Researcher: The target is small ribosomal subunit protein bS6 from Francisella tularensis: MKHYEVVLMIHPDQSDQLDAMLGKYRGIIEEKGGKIHRFEDWGRRQLAYPIEKLHKAHYVLFNIECPTESLEKLQESLRYNDAILRRLVIATKEAITEPSVMMESNEKEVI

The starting design is an antibody Fv, numbered sequentially along each chain: VH: EVTLKESGPALVKPTQTLTLTCTFSGFSLGAWDVKVGWIRQPPGKALEWLANIMFYDSKYYNPSLKNRLTISKDTSKNQVVLTMTNMDPVDTATYYCARVLFLAFDVWGQGTMVTVSS VL: DIQMTQSPSSLSASVGDRVTITCLASEDIYIQLAWYQQKPGKAPKLLIYAAKKLQSGVPSRFSGSGSGTDYTLTISSLQPEDFATYYCQQGDRRLKTFGGGTKVEIK

Predicted complex (target, then binder):
Amino acid sequence: MKHYEVVLMIHPDQSDQLDAMLGKYRGIIEEKGGKIHRFEDWGRRQLAYPIEKLHKAHYVLFNIECPTESLEKLQESLRYNDAILRRLVIATKEAITEPSVMMESNEKEVI
Amino acid sequence: EVTLKESGPALVKPTQTLTLTCTFSGFSLGAWDVKVGWIRQPPGKALEWLANIMFYDSKYYNPSLKNRLTISKDTSKNQVVLTMTNMDPVDTATYYCARVLFLAFDVWGQGTMVTVSS
Amino acid sequence: DIQMTQSPSSLSASVGDRVTITCLASEDIYIQLAWYQQKPGKAPKLLIYAAKKLQSGVPSRFSGSGSGTDYTLTISSLQPEDFATYYCQQGDRRLKTFGGGTKVEIK
């Protein structure tokens, strides 16, 4: 079992399909005893520069613990999903469960 | 067939806390599959979104009400609970719960009228 | 915060008329727009999601279109059961906003 942080950048027009994608990926992570320690939906966010003529992407964050084979299967599934514009996978030393700084503005934003 | 039903008090006094329960039936999804929102409608006025509970217990609130609202779920009872603090007569409305699918509300409860008065 | 401007606020029409209702978002909502029908004393009913996708069981005379900030619901041939109030709703996963509603009345 190893720990990973996964950030997905998803086509902004595909946000309505996100729950189906997440269910599939959760299944891959958990089928061999893996766990999701943190999930955050950062919503559509402005890109520093365009990707495929898009100026925003839908960002999600996972912190997971899983066998290496589960990560490999997840990465293969992500590779064949045309809605995934970019993915970032970083090995981490431990489970991360505390909310990220990206969630602070969502909880305390004044109108 | 999926159904949702709101329950809670019909009358609340100003400053009191409102607790509403949404009971759903006709499906047995895991805890992470339950996606429910709350929407209210004052008499003769437009719909106003209050809160959602989404994938992996993620919770989202109307920014103008977020300090007054708490949403939670109890999957063992097939229930989602909304709590709204410091009720005021302007909060008089019909309160709906609804299932979230494709970022829309595809199945609605019948609604429950909550009157806030002295 | 995203504002939704729905127009007209009301309209009168006859059975058989083509009816259009518009929603303008204050910023790009990336086709994440739904349309609802509500009859007096009843809960809203979903008609359209993702701007143009027809909900199961909704008659094909209802259609949605638009992109960016501008979205339209069209009823191609108004039926007696279509006299109701219609709402648009934008929403990503973090924030939902309803339009002010459009009341469709019999002429």

How does it sit?

Modeller: All structures and binding outcomes here are computed, not measured. Heavy Trp32, Phe55 and Tyr56 cover a target patch including Leu22, Arg26, Ile36 and Phe39. CDR-H3 and CDR-L1 meet the stretch around target Asp16, while CDR-L3 lies by target Asp41.

Researcher: What does heavy Trp32Lys do?

Modeller: The CDR-H1 tryptophan rests on target Gly23 and Arg26. Predicted affinity falls sharply, leaving no reliable pose. Lysine probably loses the ring's broad packing and brings positive charge near the arginine.

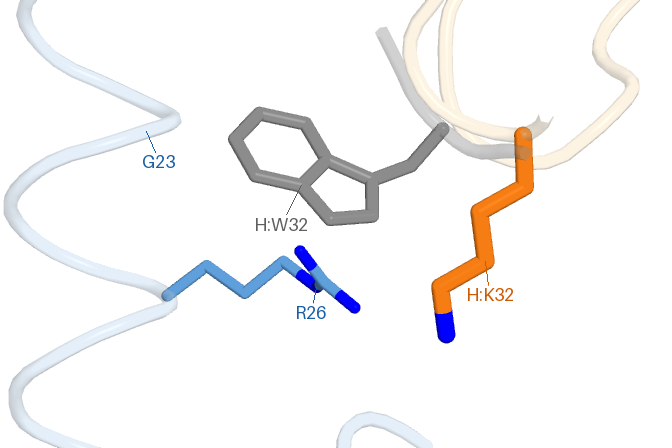
Heavy Trp32Lys overlaid on the earlier pose, with the old side chain gray, the new one orange, and target Gly23 and Arg26 blue. These views use one predicted model apiece and draw its polar contacts as dashes; the discussion ignores those that don't recur across predictions.

Researcher: And light Arg93Ser, in CDR-L3?

Modeller: The arginine touches target Leu18 and His58 and forms salt bridges with target Asp19 and Asp41. The replacement comes out far ahead in the prediction and becomes the current lead. Serine hydrogen-bonds to target Asp41, and heavy Ser58 and Tyr60 gain bonds to the target backbone. A smaller residue may let the antibody settle better, outweighing the lost salt bridges.

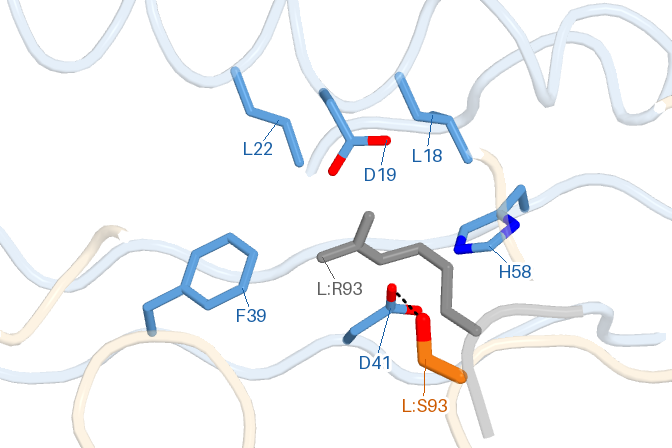
Light Arg93Ser with target Leu18, Asp19, Asp41 and His58.

Researcher: What about light Asp92Ser next door?

Modeller: The aspartate lies against target Gly43 and hydrogen-bonds to the backbone of target Arg44. Serine is predicted to impair binding severely, and the pose becomes uncertain. It may be too short to keep that bond.

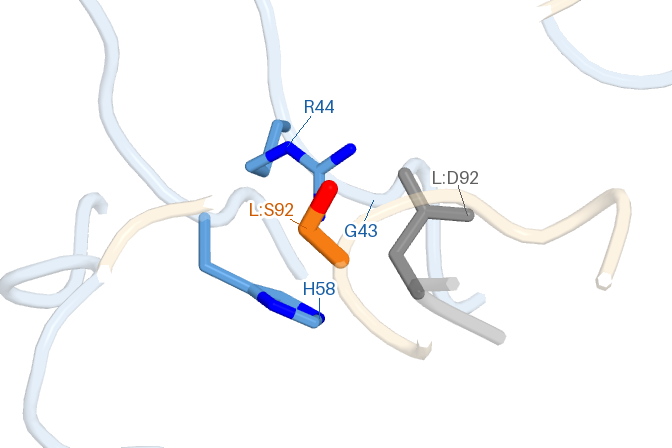
Light Asp92Ser overlaid on the earlier pose, with target Gly43, Arg44 and His58.

Researcher: How does light Gly91Arg fare?

Modeller: The glycine only grazes target Arg44. The variant is far inferior by the score and cannot be placed reliably. Crowding and repulsion between the arginines are both plausible.

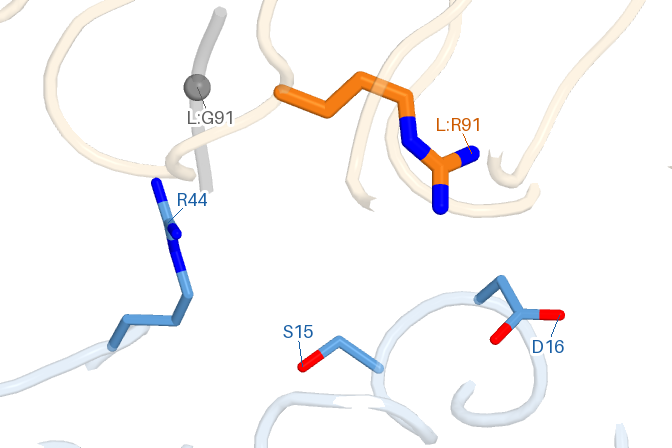
Light Gly91Arg with target Ser15, Asp16 and Arg44.

Researcher: The next step is heavy Ser58Glu, in CDR-H2.

Modeller: The serine hydrogen-bonds to the backbone of target Phe39. Predicted affinity falls steeply, with no dependable pose. Glutamate normally cannot donate a hydrogen bond, and target Glu40 and Asp41 may repel it.

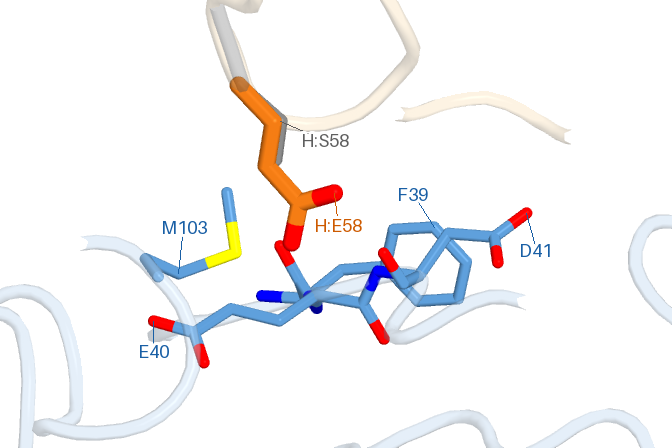
Heavy Ser58Glu overlaid on the earlier pose, with target Phe39, Glu40 and Asp41.

Researcher: What happens with light Gly91Gln/Asp92Tyr?

Modeller: Both original residues sit by target Arg44, the aspartate holding its backbone. The pair comes out far behind in the prediction, without a trustworthy pose. Added bulk or loss of that bond could be responsible, but the effects cannot be separated.

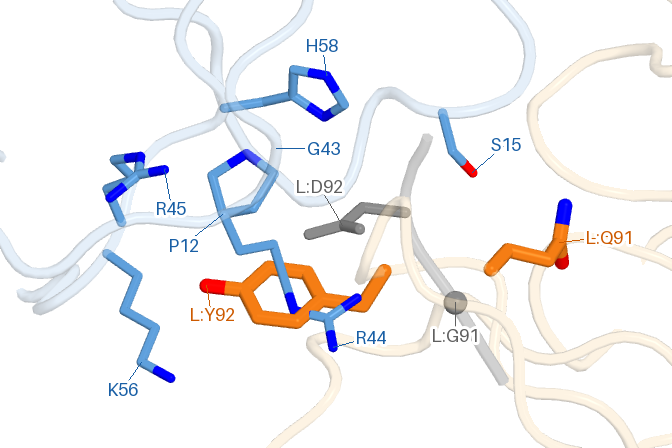
Light Gly91Gln/Asp92Tyr overlaid on the earlier pose, with target Gly43, Arg44 and Arg45.

Researcher: And light Gln90Trp?

Modeller: This CDR-L3 glutamine hydrogen-bonds to target Arg44. Tryptophan is predicted to impair binding greatly, and its placement is unresolved. The large ring probably sacrifices the bond and distorts the loop.

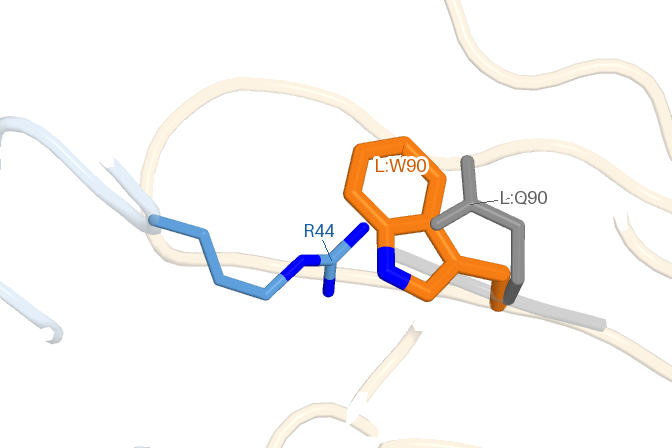
Light Gln90Trp overlaid on the earlier pose, with target Arg44.

Researcher: What about heavy Tyr60Asn/light Arg94Phe?

Modeller: The tyrosine bonds to the backbone of target Asp41 and touches target Met103. The arginine bonds to the backbone of target Trp42 and pairs with target Glu107, though it lies near target Arg45. This variant is inferior by the score. Phenylalanine packs against target Trp42, Arg45 and Met103, while asparagine merely brushes that methionine, and heavy Ser58 also loses its backbone bond. The new packing apparently fails to repay the lost polar contacts, though neither replacement can be blamed alone.

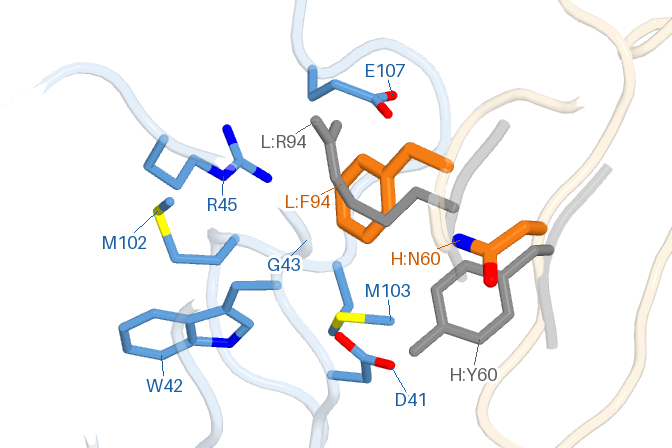
Heavy Tyr60Asn/light Arg94Phe with target Asp41, Trp42, Arg45, Met103 and Glu107.

Researcher: In CDR-H3, what does heavy Leu101Phe do?

Modeller: The leucine leans on target Asp19. Predicted affinity falls a long way, and no clear pose emerges. The rigid ring may not fit, but the contacts do not settle the cause.

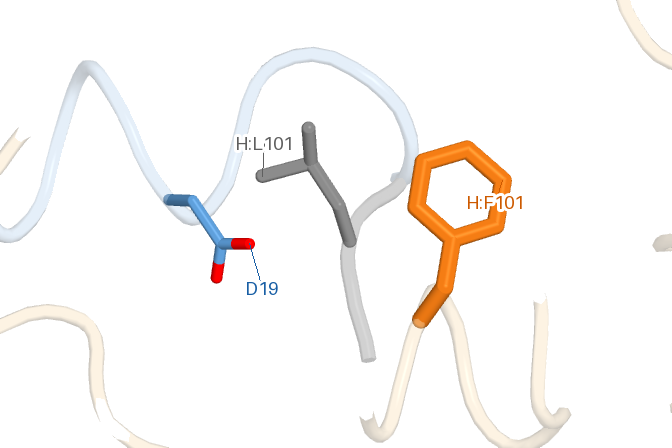
Heavy Leu101Phe with target Asp19.

Researcher: And light Ala50Gln, in CDR-L2?

Modeller: The alanine touches target Asp16. Predicted binding is about unchanged, so alanine stays. Glutamine adds hydrogen bonds to target Ser15 and the backbone of target Asp13, but heavy Leu101 and Phe102 lose contact with target Asp19. The gains and losses may cancel.

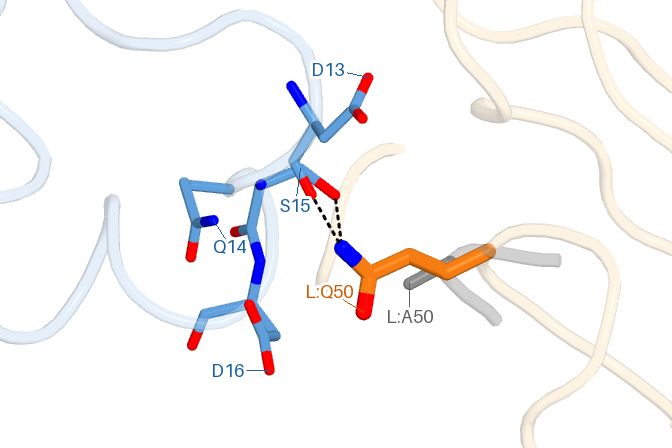
Light Ala50Gln with target Asp13, Ser15 and Asp16.

Researcher: How about heavy Phe102Ser/Leu103His?

Modeller: The phenylalanine bonds through its backbone to target Asp19, and the leucine rests on target Ser15. The pair is predicted to improve binding and joins the current lead. Serine keeps that bond and adds one to the backbone of target Asp16, while histidine bonds to both the backbone and side chain of target Ser15. Polar residues seem to suit this polar stretch, although the credit belongs to the pair.

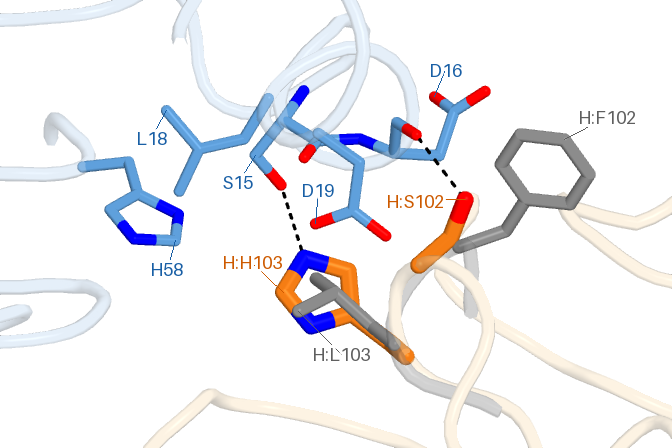
Heavy Phe102Ser/Leu103His with target Ser15, Asp16 and Asp19.

Researcher: The next step is light Ile31Lys, in CDR-L1.

Modeller: The isoleucine lies against target Asp13. The prediction is roughly level, and the replacement is not kept. Lysine touches the same aspartate without forming a salt bridge, which may be why its charge brings no clear benefit.

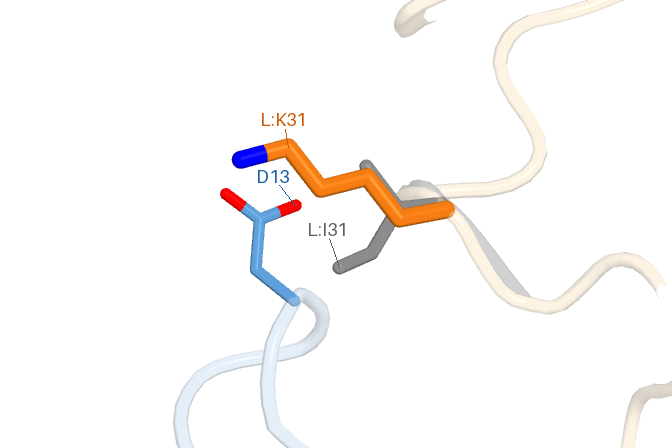
Light Ile31Lys with target Asp13.

Researcher: What does heavy Lys35Val do?

Modeller: In the current lead, this CDR-H1 lysine forms a salt bridge with target Asp19. Valine comes out far behind in the prediction, with no credible pose. Losing the charge pair is the likely cause.

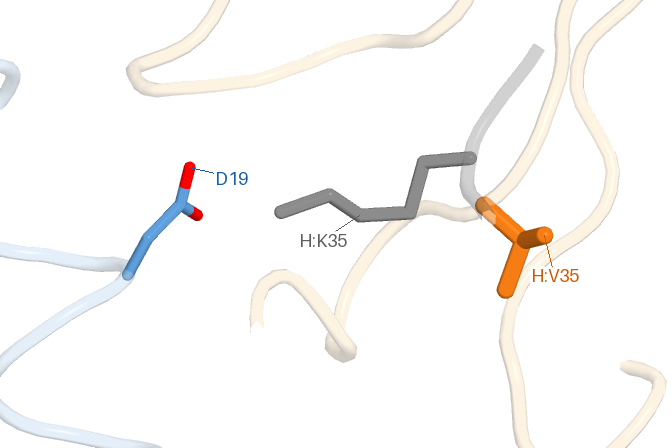
Heavy Lys35Val with target Asp19.

Researcher: And heavy Ser58Asn?

Modeller: The serine still bonds to the backbone of target Phe39. Predicted affinity rises, making this the current lead. Asparagine bonds to the backbone at both target Phe39 and Asp41 and touches target Met103. Its neutral amide can donate and accept hydrogen bonds, probably reaching further along this strand than serine without glutamate's charge.

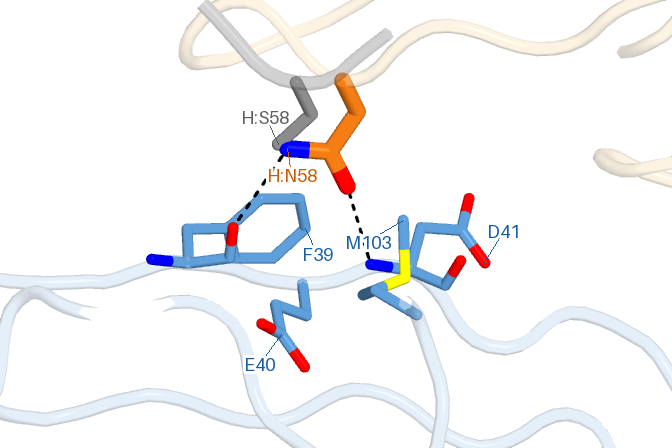
Heavy Ser58Asn with target Phe39, Asp41 and Met103.

Researcher: What about heavy His103Arg?

Modeller: The histidine hydrogen-bonds to target Ser15 and packs against it and target Asp16. The two designs are about equal by the score, so histidine remains. Arginine keeps the packing but trades the hydrogen bonds for a salt bridge with target Asp41, while heavy Ser102 loses its hold on target Asp16. It looks like an even exchange.

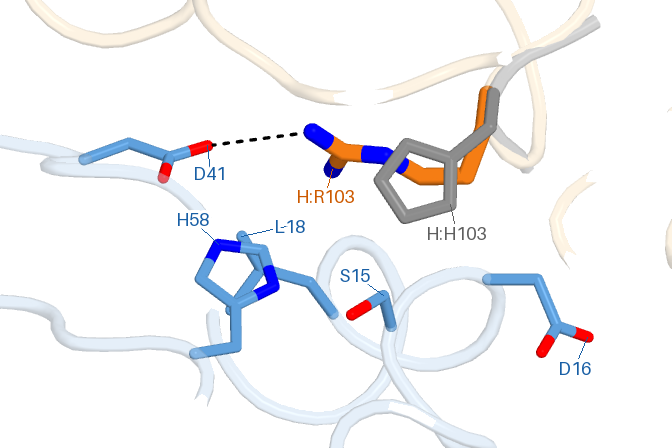
Heavy His103Arg with target Ser15, Asp16 and Asp41.

Researcher: How does heavy Trp32Pro/Tyr56Leu fare?

Modeller: The tryptophan covers target Leu22, Gly23 and Arg26. The tyrosine bonds to that arginine and packs against target Ile36 and Phe39. Together the replacements are predicted to impair binding. Proline touches only the arginine, and leucine keeps the tyrosine's packing partners without its hydrogen bond. Reduced coverage and the missing bond may both contribute.

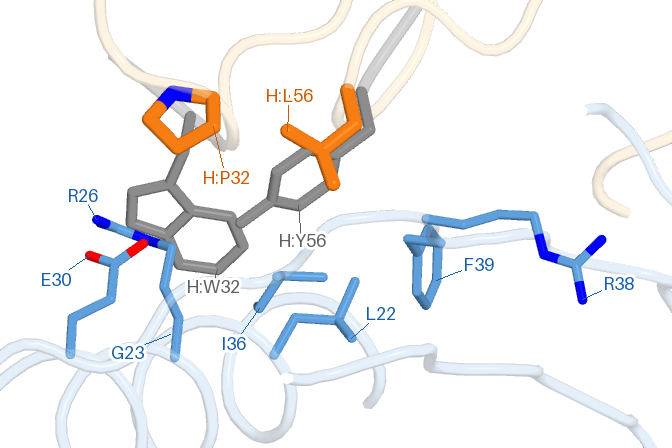
Heavy Trp32Pro/Tyr56Leu with target Leu22, Gly23, Arg26, Ile36 and Phe39.

Researcher: And light Asp92Ser/Ser93Lys?

Modeller: The aspartate holds the backbone of target Arg44, and the serine bonds to target Asp41 and His58. Predicted affinity falls heavily, and the pose is unreliable. Light Asp92Ser is already damaging alone in an earlier design, so lysine's share is unknown.

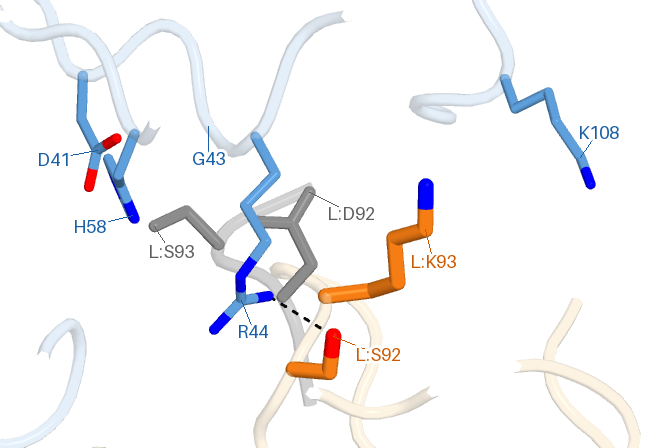
Light Asp92Ser/Ser93Lys with target Asp41, Gly43, Arg44 and His58.

Researcher: Which design is best overall?

Modeller: The one carrying light Arg93Ser and heavy Ser58Asn/Phe102Ser/Leu103His. It has a confidently modelled interface and comes out far ahead of the start in the prediction: VH: EVTLKESGPALVKPTQTLTLTCTFSGFSLGAWDVKVGWIRQPPGKALEWLANIMFYDNKYYNPSLKNRLTISKDTSKNQVVLTMTNMDPVDTATYYCARVLSHAFDVWGQGTMVTVSS VL: DIQMTQSPSSLSASVGDRVTITCLASEDIYIQLAWYQQKPGKAPKLLIYAAKKLQSGVPSRFSGSGSGTDYTLTISSLQPEDFATYYCQQGDSRLKTFGGGTKVEIK

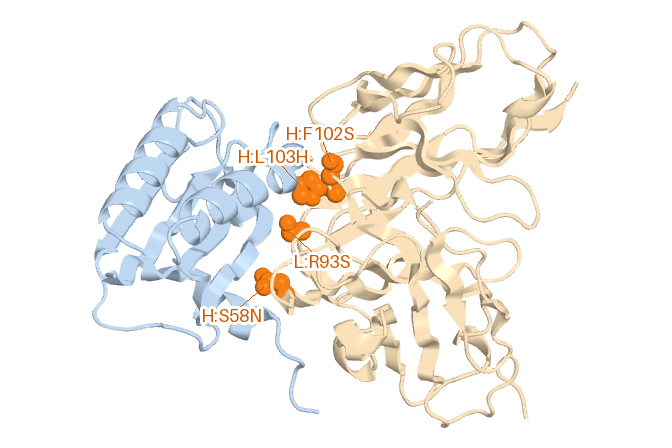
The final complex, with the target pale blue, the binder pale orange and side chains that differ from the start as orange spheres.

Researcher: What does this target want from a binder?

Modeller: The predictions favor hydrogen bonds to the target backbone. Along target Phe39 to Arg44, these come from a neutral amide at heavy 58, tyrosine at heavy 60 and aspartate at light 92. Around target Ser15 and Asp16, they come from the polar pair of heavy Ser102 and His103, with arginine about as good at heavy 103. Heavy Lys35 and light Lys53 pair with target Asp19 and Asp16 respectively, while aromatics at heavy 32, 55 and 56 cover the patch around target Leu22 and Phe39. CDR-L3 does best with glutamine at light 90 and small residues at light 91 and 93.

The predictions disfavor extra bulk at light 90, 91 and 93 or heavy 101, negative charge at heavy 58, and giving up heavy Trp32, heavy Lys35 or light Asp92. An added salt bridge or hydrogen bond need not raise predicted affinity when it displaces other contacts.